The starting design is a 120-residue nanobody directed at a PABS domain-containing protein from Cohnella, possibly a single domain of it. Its CDR1 and CDR2 sit against a target helix, while CDR3 reaches over the neighbouring loop and strand. Structures and binding effects alike are computed predictions, and nothing here has been measured.

Target: MDYGMMQPIAEVRSPHNDIAVYETTQLDGETGKFRCMRFADEDVQGAMDLKNRQRLVLGYQQALVRLLERRDPSFRSLFVIGHGIGSIAGHFRGKTVKVAEIDEMVVELSRRYFDYRDDNVAIGDGRRLLAEEPDRSLDYIVLDAFTSKGTPAHFTTEQFFRLAADKLRPGGALVMNVMGRPRDDRLTEAIGTTLRRAFADVRCYSLPAERNRDRRNMIFCASDAASDFGDAGADLAEVELAEGHVIRDGLAG

Starting nanobody: QVQLQESGGGSVQAGGSLRLSCVASGSILRILTMDWYRQAPGKQRELVAGIFSNGFTDYGDFVKGRFTISRDNAKNTVYLQMDSLKPEDTAVYYCAARARPSPYVDRTYWGHGTQVTVSS

Predicted structure:
Amino acid sequence: MDYGMMQPIAEVRSPHNDIAVYETTQLDGETGKFRCMRFADEDVQGAMDLKNRQRLVLGYQQALVRLLERRDPSFRSLFVIGHGIGSIAGHFRGKTVKVAEIDEMVVELSRRYFDYRDDNVAIGDGRRLLAEEPDRSLDYIVLDAFTSKGTPAHFTTEQFFRLAADKLRPGGALVMNVMGRPRDDRLTEAIGTTLRRAFADVRCYSLPAERNRDRRNMIFCASDAASDFGDAGADLAEVELAEGHVIRDGLAG
Amino acid sequence: QVQLQESGGGSVQAGGSLRLSCVASGSILRILTMDWYRQAPGKQRELVAGIFSNGFTDYGDFVKGRFTISRDNAKNTVYLQMDSLKPEDTAVYYCAARARPSPYVDRTYWGHGTQVTVSS
């Protein structure tokens, strides 16, 4: 880490993450004025454009929101697992949005430094909190939980996906952001295969990457019936994943 | 309901000191951030100091080391020690707390404000 190129506004340690808030003039090839939240592993968790504070800055967030709106523009309810700076939940102000976030400091920082104002975030494990929702009550579940080790394992299992399916209304969908590759990625292939155990329609989209071997955002959309996204956008390519293994909860879990 | 009660405001000459206190009471599962804001006539409300649930603090740029925020979690109380006061610090000072009354809800609660007047 080169501390001379970054000047943090805040550096805090929580039981879950080492978190920095900093400003920069360069983000993902764009020149501008950005405030960012980053975990110690150098992944940007969220960014705010200081010249347009309501803008969705990260490309995968723009794509995810577009997919939700094109699939069902009149949806009413959304459960988000993983808060970041609150960009996804904040975009959907006016809908019934609940957020699950395990790291209380992430939420506190999102409010202080990233303008998050909604009163809808529960602190706790997203799988446990989702289980408390009424069955068949949600139009969308968005999984946007990410650690230095990728998507937490208990969110990738057949048992979790069946739980998510139980909480969705007919016609609802689980939408997942995963860091992976469209080919030769054992975990991504396993997630896709495992989703098909719980959902009749599973689509996978890849965002761009500089090199074929680079990890990039992959968005899964899983539902009981075929979805029509229309034109998914030039920044997304639908991919066919190879068959992988089925991921199951451990013996204790 | 969460209620905030401020105390410690008043008048002081420039260069003097004041200590503000704010006690949070009511039905509280957890207090997250506790903050002080101020608002002078004709100006927007601005952050003076905040203290996070883990003890991390931040301050408005104008503070320049003159004020210190602290909290006593056992008493649900936040303090603002204000030293080297200037006439420009004259304002109504508001306590704010982010607190959870229930598992899905965290809300900002505001005190009624206490007047601080610094005369030259």
């Amino acid at each position: 880490m080169d501390y001379g190129m970054m000047q943090p506004i805040a550096e805090v340690r929580s039981p879950h993450n080492d978190i920095a808030v900093y400003e920069t003039t360069q983000l993902d090839g764009e020149t501008g004025k950005f405030r960012c939240m980053r975990f110690a592993d150098e992944d940007v968790q969220g960014a705010m454009d200081l010249k347009n504070r309501q803008r969705l800055v990260l490309g995968y967030q723009q794509a995810l929101v577009r997919l939700l709106e094109r699939r069902d523009p009149s949806f009413r309810s959304l459960f988000v697992i993983g808060h970041g700076i609150g960009s996804i939940a904040g975009h959907f102000r006016g809908k019934t949005v609940k957020v699950a976030e395990i790291d209380e400091m992430v939420v506190e920082l999102s409010r202080r430094y990233f303008d998050y104002r909604d009163d809808n975030v529960a602190i706790g494990d997203g799988r446990r909190l989702l289980a408390e929702e009424p069955d068949r009550s949600l139009d969308y579940i968005v999984l946007d939980a990410f650690t230095s080790k990728g998507t937490p394992a208990h969110f990738t299992t057949e048992q979790f996906f069946r739980l998510a399916a139980d909480k969705l209304r007919p016609g609802g969908a689980l939408v997942m952001n995963v860091m992976g590759r469209p080919r030769d990625d054992r975990l991504t292939e396993a997630i896709g295969t495992t989703l098909r155990r719980a959902f009749a329609d599973v689509r996978c989209y890849s965002l761009p990457a500089e090199r074929n071997r680079d990890r990039r955002n992959m968005i899964f959309c899983a539902s009981d019936a075929a979805s029509d996204f229309g034109d998914a956008g030039a920044d997304l390519a639908e991919v066919e994943l190879a068959e992988g293994h089925v991921i199951r909860d451990g013996l204790a879990g | 309901q969460v209620q905030l009660q401020e105390s410690g405001g008043g008048s002081v000459q420039a260069g003097g000191s004041l200590r503000l206190s704010c006690v949070a009471s009511g039905s509280i599962l957890r207090i997250l951030t506790m903050d002080w804001y101020r608002q002078a006539p004709g100006k927007q409300r601005e952050l003076v100091a905040g203290i996070f649930s883990n003890g991390f603090t931040d301050y408005g740029d104008f503070v320049k080391g003159r004020f210190t925020i602290s909290r006593d979690n056992a008493k649900n109380t936040v303090y603002l020690q204000m030293d080297s006061l200037k006439p420009e610090d004259t304002a109504v000072y508001y306590c704010a707390a982010r607190a959870r009354p229930s598992p899905y809800v965290d809300r900002t609660y505001w005190g009624h404000g206490t007047q601080v007047t610094v005369s030259s």

Numbering runs sequentially along each chain and follows no antibody scheme.

## Variant 1: Ser53Asn

Ser53 in CDR2 hydrogen-bonds to the target's Glu108 through both its backbone and its side chain. With Asn here, the variant underperforms the starting design badly in silico. No reliable binding pose emerges, perhaps because the longer amide cannot fit where the small hydroxyl meets the glutamate.

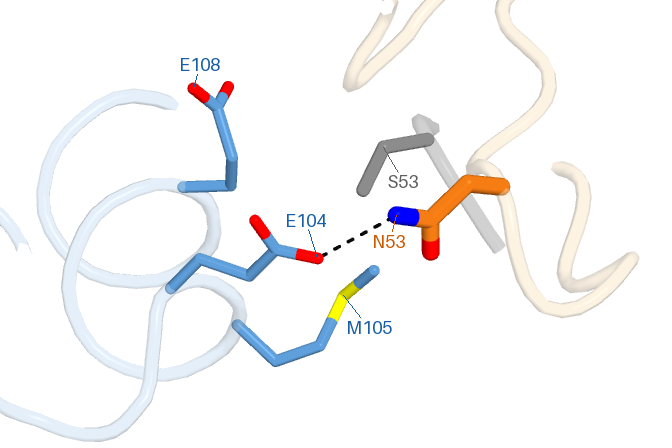
Ser53Asn beside target Glu104, Met105 and Glu108, with the old side chain gray, the new one orange and target residues blue. Dashes in these pictures mark polar contacts in a single prediction; the discussion ignores those that don't recur across predictions.

## Variant 2: Arg100Glu

In CDR3, Arg100 hydrogen-bonds to the backbone of target Val121 and rests against target Ile123. Reversing its charge leaves predicted binding about the same, so the replacement is not kept. Glu100 only grazes the strand, binder Arg107 loses its salt bridge to target Asp119, and binder Arg30 shifts its packing from target Glu104 to Ile123. Arg100's contacts seem dispensable.

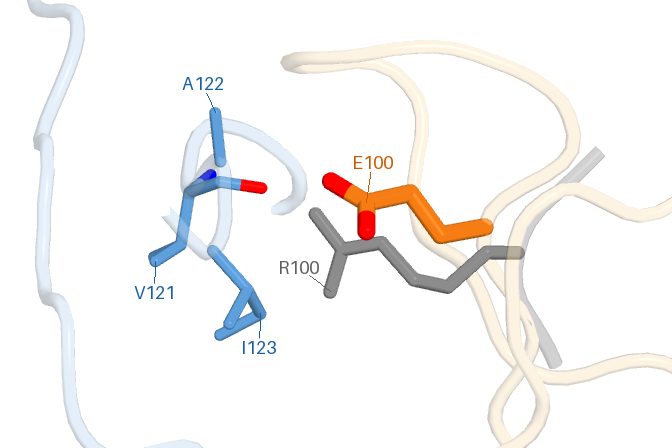
Arg100Glu next to target Val121, Ala122 and Ile123.

## Variant 3: Phe52Leu

The ring of CDR2's Phe52 lies across target Met105, Glu108, Leu109 and Arg112. The Leu variant is expected to be a much weaker binder than the starting design. The model cannot place it with confidence. Leucine is hydrophobic too, but probably covers too little of this broad patch of helix.

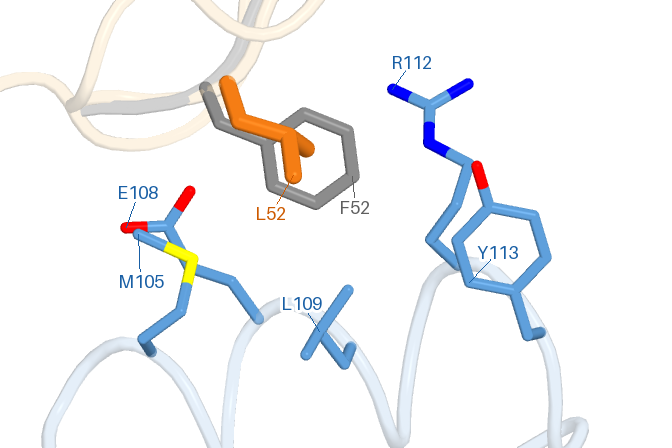
Phe52Leu with target Met105, Glu108, Leu109, Arg112 and Tyr113.

## Variant 4: Asp58Ala/Tyr104Ser

Asp58 in CDR2 forms a salt bridge with target Arg112 and a hydrogen bond with Tyr113. Tyr104 in CDR3 packs against target Lys98 and Ala122 and pairs with the backbone of Val121. Together, the replacements underperform by a wide margin in silico, giving no dependable pose. A charge pair and an aromatic surface disappear at once, so neither can be singled out.

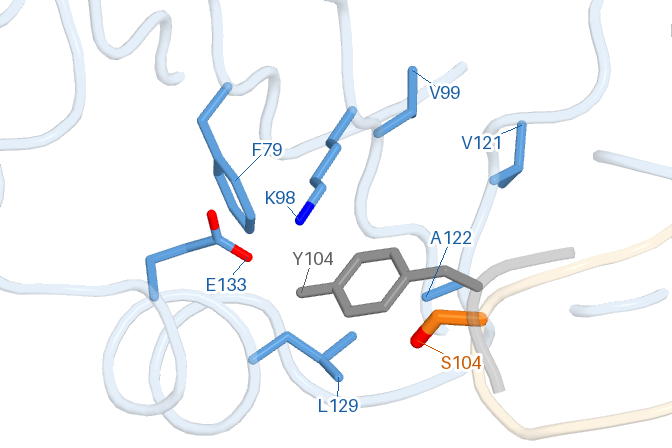
Tyr104Ser, with the variant laid onto the earlier design's pose, near target Lys98, Val121 and Ala122.

## Variant 5: Gly50Val

Gly50 in CDR2 makes only glancing contact with target Arg112. Valine here is expected to make a far weaker binder, and the complex has no convincing arrangement. A branched side chain may crowd the space where that arginine sits between binder Asp35, Phe52 and Asp58.

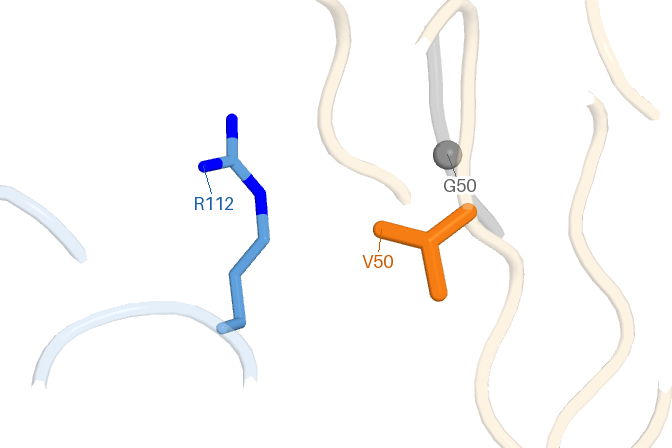
Gly50Asp's position carrying Gly50Val instead, beside target Arg112.

## Variant 6: Gly50Asp

The same glycine, at the edge of target Arg112, now becomes an acid. In silico, this variant greatly underperforms the starting design. Again no trustworthy pose appears. Although the charge complements arginine, binder Asp35 and Asp58 already provide partners, and lack of room probably matters more.

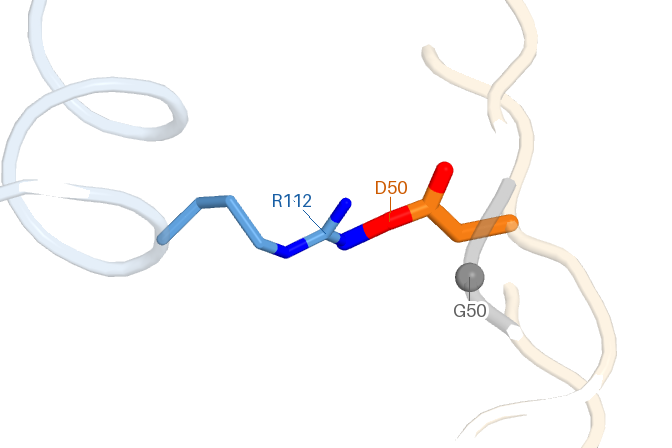
Gly50Asp beside target Arg112.

## Variant 7: Pro103Leu

Pro103 in CDR3 just brushes target Val121 and Ala122. With leucine, the nanobody is expected to be a much stronger binder, and it becomes the best design so far.

Leu103 packs against target Ala122 and Leu129. Its neighbours settle in too: binder Tyr104 adds packing with target Asn120 and Val121, and binder Val105 meets target Asp119, although binder Arg107 stops packing there. Leucine likely reaches a hydrophobic patch that proline leaves uncovered, and removing the proline ring may also let the loop lie closer to the strand.

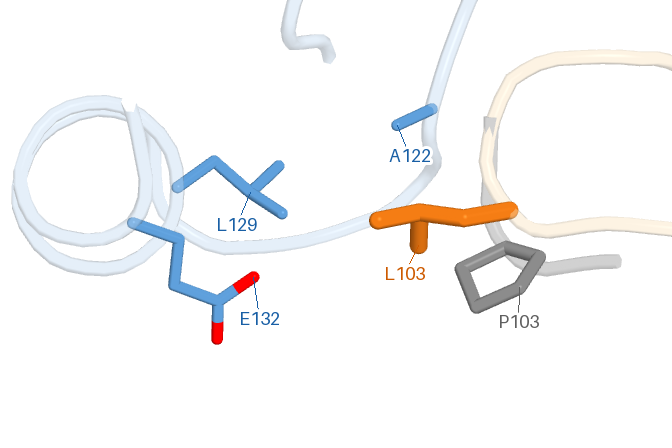
Pro103Leu with target Ala122, Leu129 and Glu132.

## Variant 8: Leu32Asn/Pro101Val

In the Leu103 design, CDR1's Leu32 leans on target Glu104, while CDR3's Pro101 has no lasting target contact. The double replacement outperforms that design in silico and is carried forward as the best design so far.

Asn32 lies against target Glu108, Val101 still makes no steady contact, and binder Arg100 comes off target Ile123. A polar residue may suit these acidic surroundings better, or losing the proline may relax CDR3. The contacts do not settle which replacement helps.

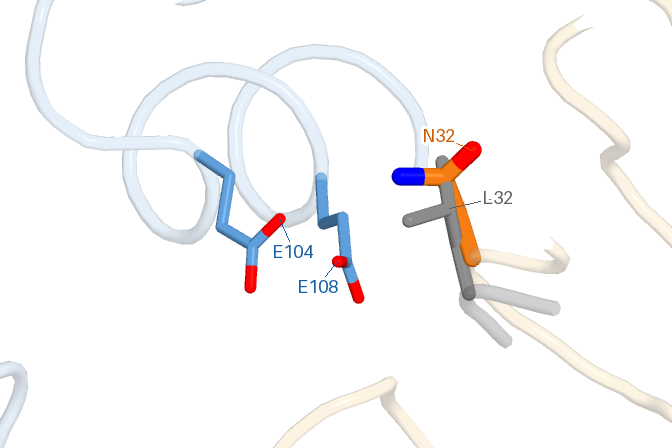
Leu32Asn near target Glu104 and Glu108.

## Variant 9: Tyr104Trp

Binder Tyr104 now packs against target Lys98, Asn120, Val121 and Ala122, with backbone hydrogen bonds to Asn120 and Val121. Tryptophan performs about level with the best design so far in silico and is not adopted. The larger ring reaches target Phe79 and Val99, and binder Asn32 gains a hydrogen bond to target Glu104, but the backbone pairing is lost. These gains and losses plausibly cancel.

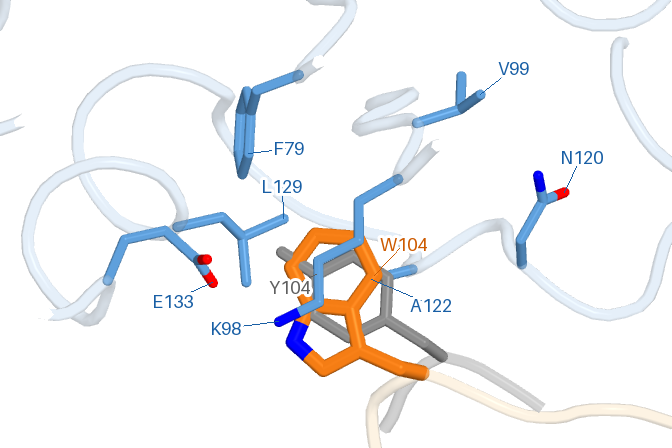
Tyr104Trp among target Phe79, Lys98, Val99, Asn120 and Ala122.

## Variant 10: Arg98Asp

CDR3's Arg98 forms a salt bridge with target Asp119 while pressing against the like-charged target Arg111. The Asp variant is expected to be a far weaker binder than the best design so far. Asp98 does pair with Arg111, but the original bridge to Asp119 is gone and binder Asp106 loses its own bridge to Arg111. The two binder acids may be competing for one partner.

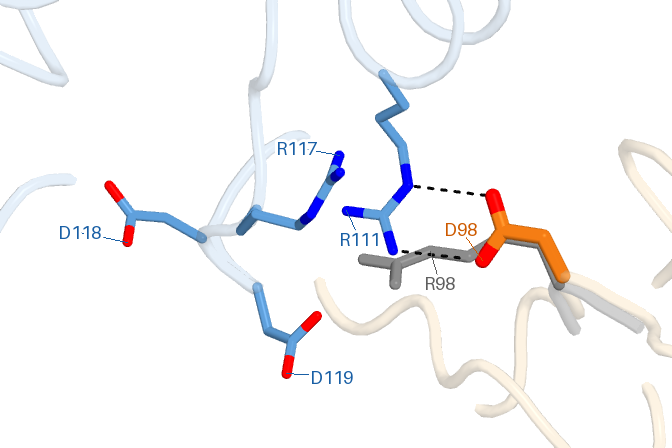
Arg98Asp with target Arg111, Arg117, Asp118 and Asp119.

## Variant 11: Arg98Asp/Asp106Thr

Binder Arg98 bridges to target Asp119 and sits beside target Arg111, while binder Asp106 does the reverse. Replacing both gives roughly unchanged predicted binding, and the best design so far stands.

Asp98 takes over the salt bridge to target Arg111, Thr106 packs against that arginine, and binder Thr108 hydrogen-bonds to it. Binder Arg100 leaves the target's Val121 backbone for Glu104 and Ile123. Compared with Arg98Asp alone, Thr106 recovers the loss, which suggests that this spot favors a single acid at either position.

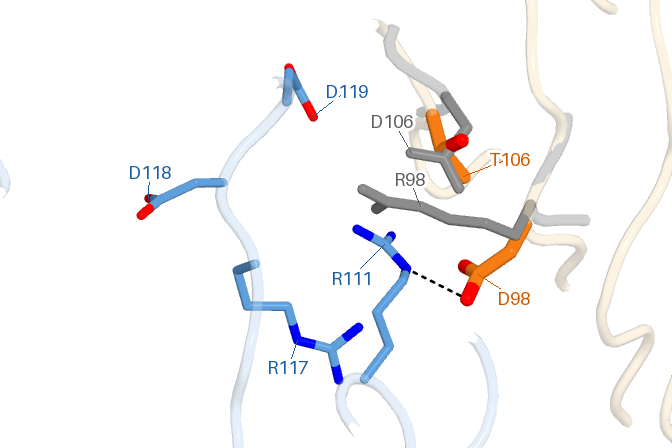
Arg98Asp/Asp106Thr with target Arg111, Arg117, Asp118 and Asp119.

## Variant 12: Arg98Asp/Tyr104Trp

This variant changes both Arg98, the partner of target Asp119, and Tyr104, which pairs with the target backbone at Asn120 and Val121. It underperforms heavily in silico and finds no reliable pose. With binder Asp106 still present, the suspected competition between acids remains, and tryptophan does not make up for it.

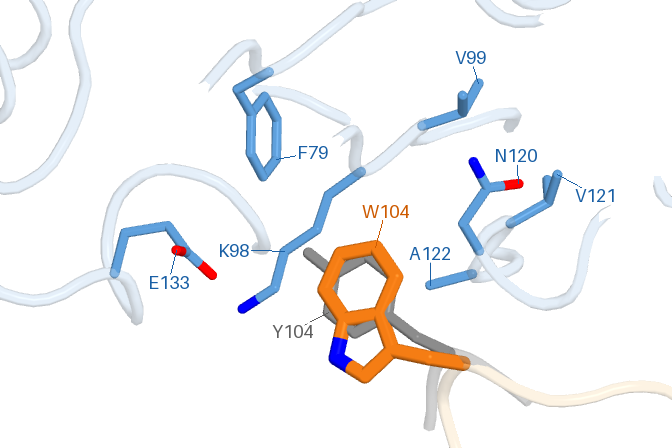
Tyr104Trp near target Phe79, Lys98, Val99, Asn120, Val121 and Ala122.

## Variant 13: Tyr104Trp/Asp106Thr

Here the strand-pairing Tyr104 is replaced along with Asp106, the partner of target Arg111. A much weaker binder than the best design so far is expected.

Trp104 packs broadly, reaching target Phe79 and Val99, but lacks the backbone pairing, and binder Arg100 also loses its bond to target Val121. Thr106 only skims target Asp119 and Val121. Since tryptophan alone is neutral, the likely problem is that target Arg111 now faces binder Arg98 with no acid to balance them, though Asp106Thr is not tested by itself.

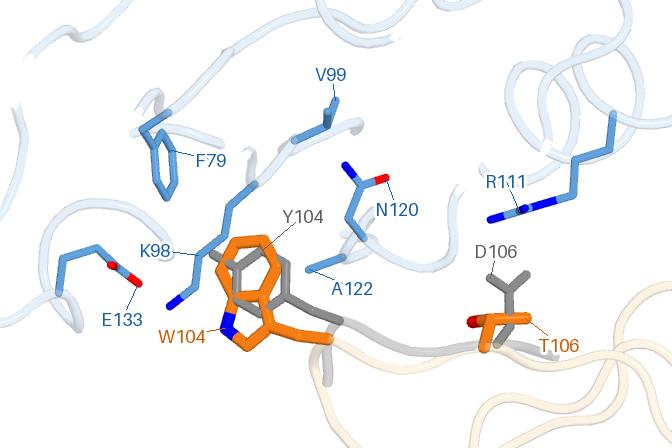
Tyr104Trp/Asp106Thr with target Phe79, Lys98, Val99, Arg111 and Ala122.

## Variant 14: Gly50Lys

Gly50, in marginal contact with target Arg112, becomes lysine. The variant falls far short of the best design so far in silico, with no credible pose. Charge repulsion may contribute, but hydrophobic, acidic and basic replacements all fare poorly here, which points to a shortage of space.

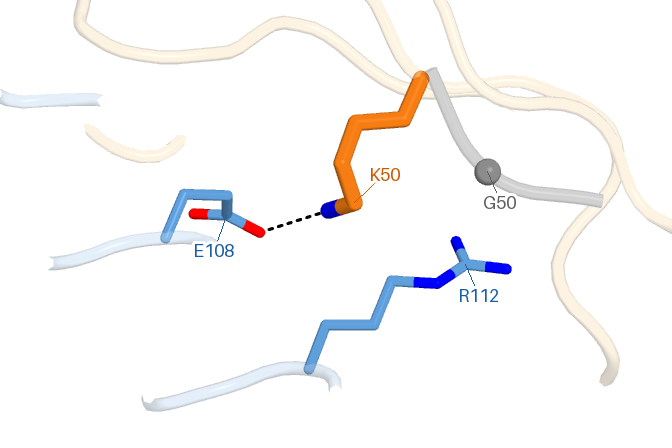
Gly50Lys near target Glu108 and Arg112.

## Variant 15: Asp106Leu

Binder Asp106 holds its salt bridge to target Arg111 close to the like-charged target Asp119. Leucine is expected to make the nanobody a far weaker binder. Leu106 only grazes target Val107 and Glu108. As in variant 13, binder Arg98 stays while the acid goes, probably leaving too much positive charge around target Arg111.

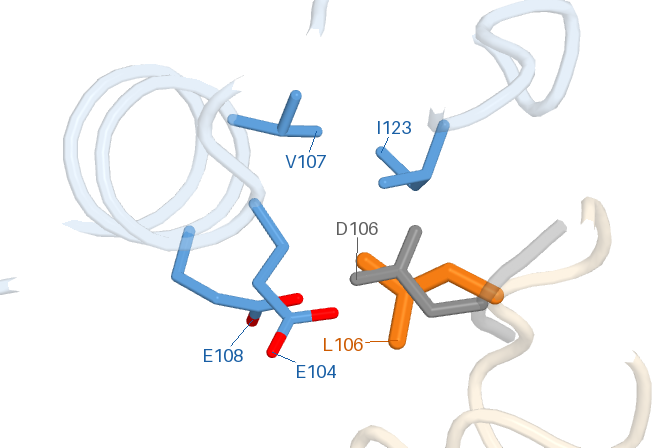
Asp106Leu, with the old binder laid onto the new pose, near target Glu104, Val107, Glu108 and Ile123.

## Variant 16: Tyr104Arg

Tyr104 supplies aromatic packing and backbone pairing around target Val121. With arginine in its place, the design underperforms sharply in silico.

Arg104 sits further along, bonding to the backbone of target Ile123, packing against Leu129 and forming a salt bridge with Glu132. Meanwhile binder Ser53 loses its hydrogen bonds to target Glu108, and binder Arg100 loses its bond to target Val121. The new contacts appear to pull the nanobody out of register, at a cost felt as far away as CDR2.

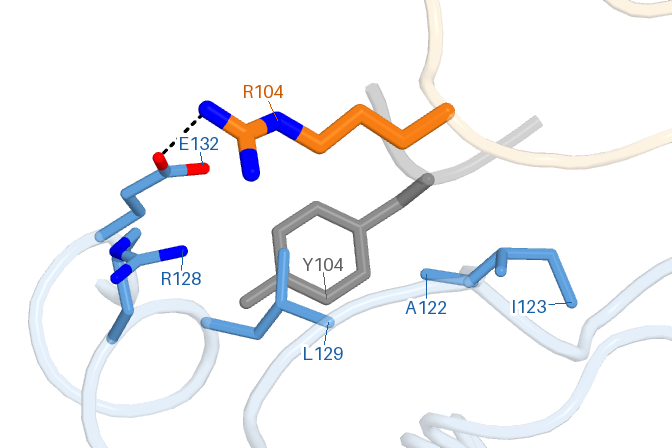
Tyr104Arg, with the old binder laid onto the new pose, near target Ile123, Leu129 and Glu132.

## Variant 17: Phe52Leu

This replacement returns, now in the best design so far, where Phe52 still covers target Met105, Glu108, Leu109 and Arg112. The variant is expected to be a weaker binder, though the drop is milder than in variant 3. Leu52 retains only target Met105, and binder Thr33 trades packing for a hydrogen bond with target Glu108. The improved design may hold the pose together, but leucine again seems too small for the patch.

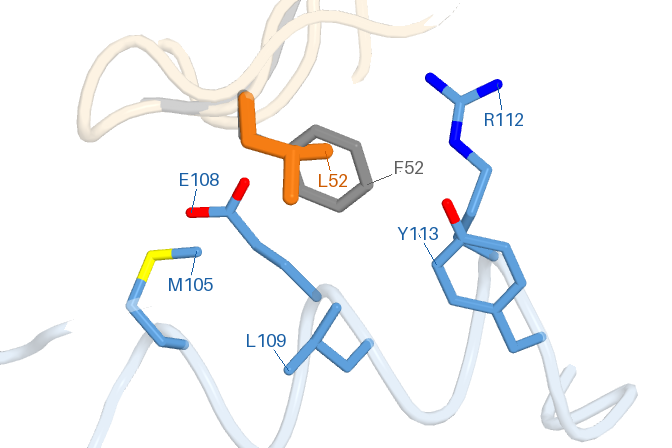
Phe52Leu against target Met105, Glu108, Leu109, Arg112 and Tyr113.

## What this target wants

The best design overall is variant 8, carrying Leu32Asn/Pro101Val/Pro103Leu. It has a confidently modelled interface and far outperforms the starting design in silico.

Final nanobody: QVQLQESGGGSVQAGGSLRLSCVASGSILRINTMDWYRQAPGKQRELVAGIFSNGFTDYGDFVKGRFTISRDNAKNTVYLQMDSLKPEDTAVYYCAARARVSLYVDRTYWGHGTQVTVSS

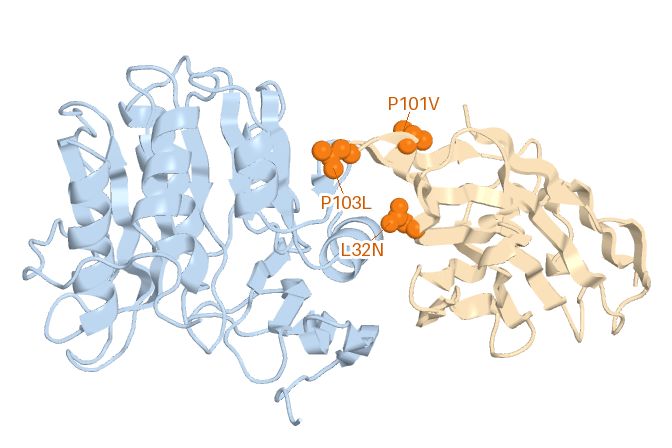
The whole final complex, with the target pale blue, the binder pale orange and side chains that differ from the start as orange spheres.

Against the target helix, the predictions favor a broad aromatic ring at binder position 52, a small hydroxyl at 53 for target Glu108, and glycine at 50. Binder Asp35 and Asp58 pair with target Arg112, although neither is tested alone.

Along the target strand, they favor a hydrophobic side chain such as leucine at binder position 103, reaching target Ala122 and Leu129, and an aromatic residue at 104. Tyrosine there keeps the backbone pairing, while tryptophan brings no net gain. Asn32 and Val101 are supported only as a pair, and position 100 tolerates a charge reversal.

Around target Arg111, the predictions favor one acid between binder positions 98 and 106, as in Arg98 with Asp106 or Asp98 with Thr106. They argue against acids at both positions or at neither, against adding a side chain at 50, against shrinking Phe52 or enlarging Ser53, and against arginine at 104, whose new salt bridge comes with the loss of established contacts.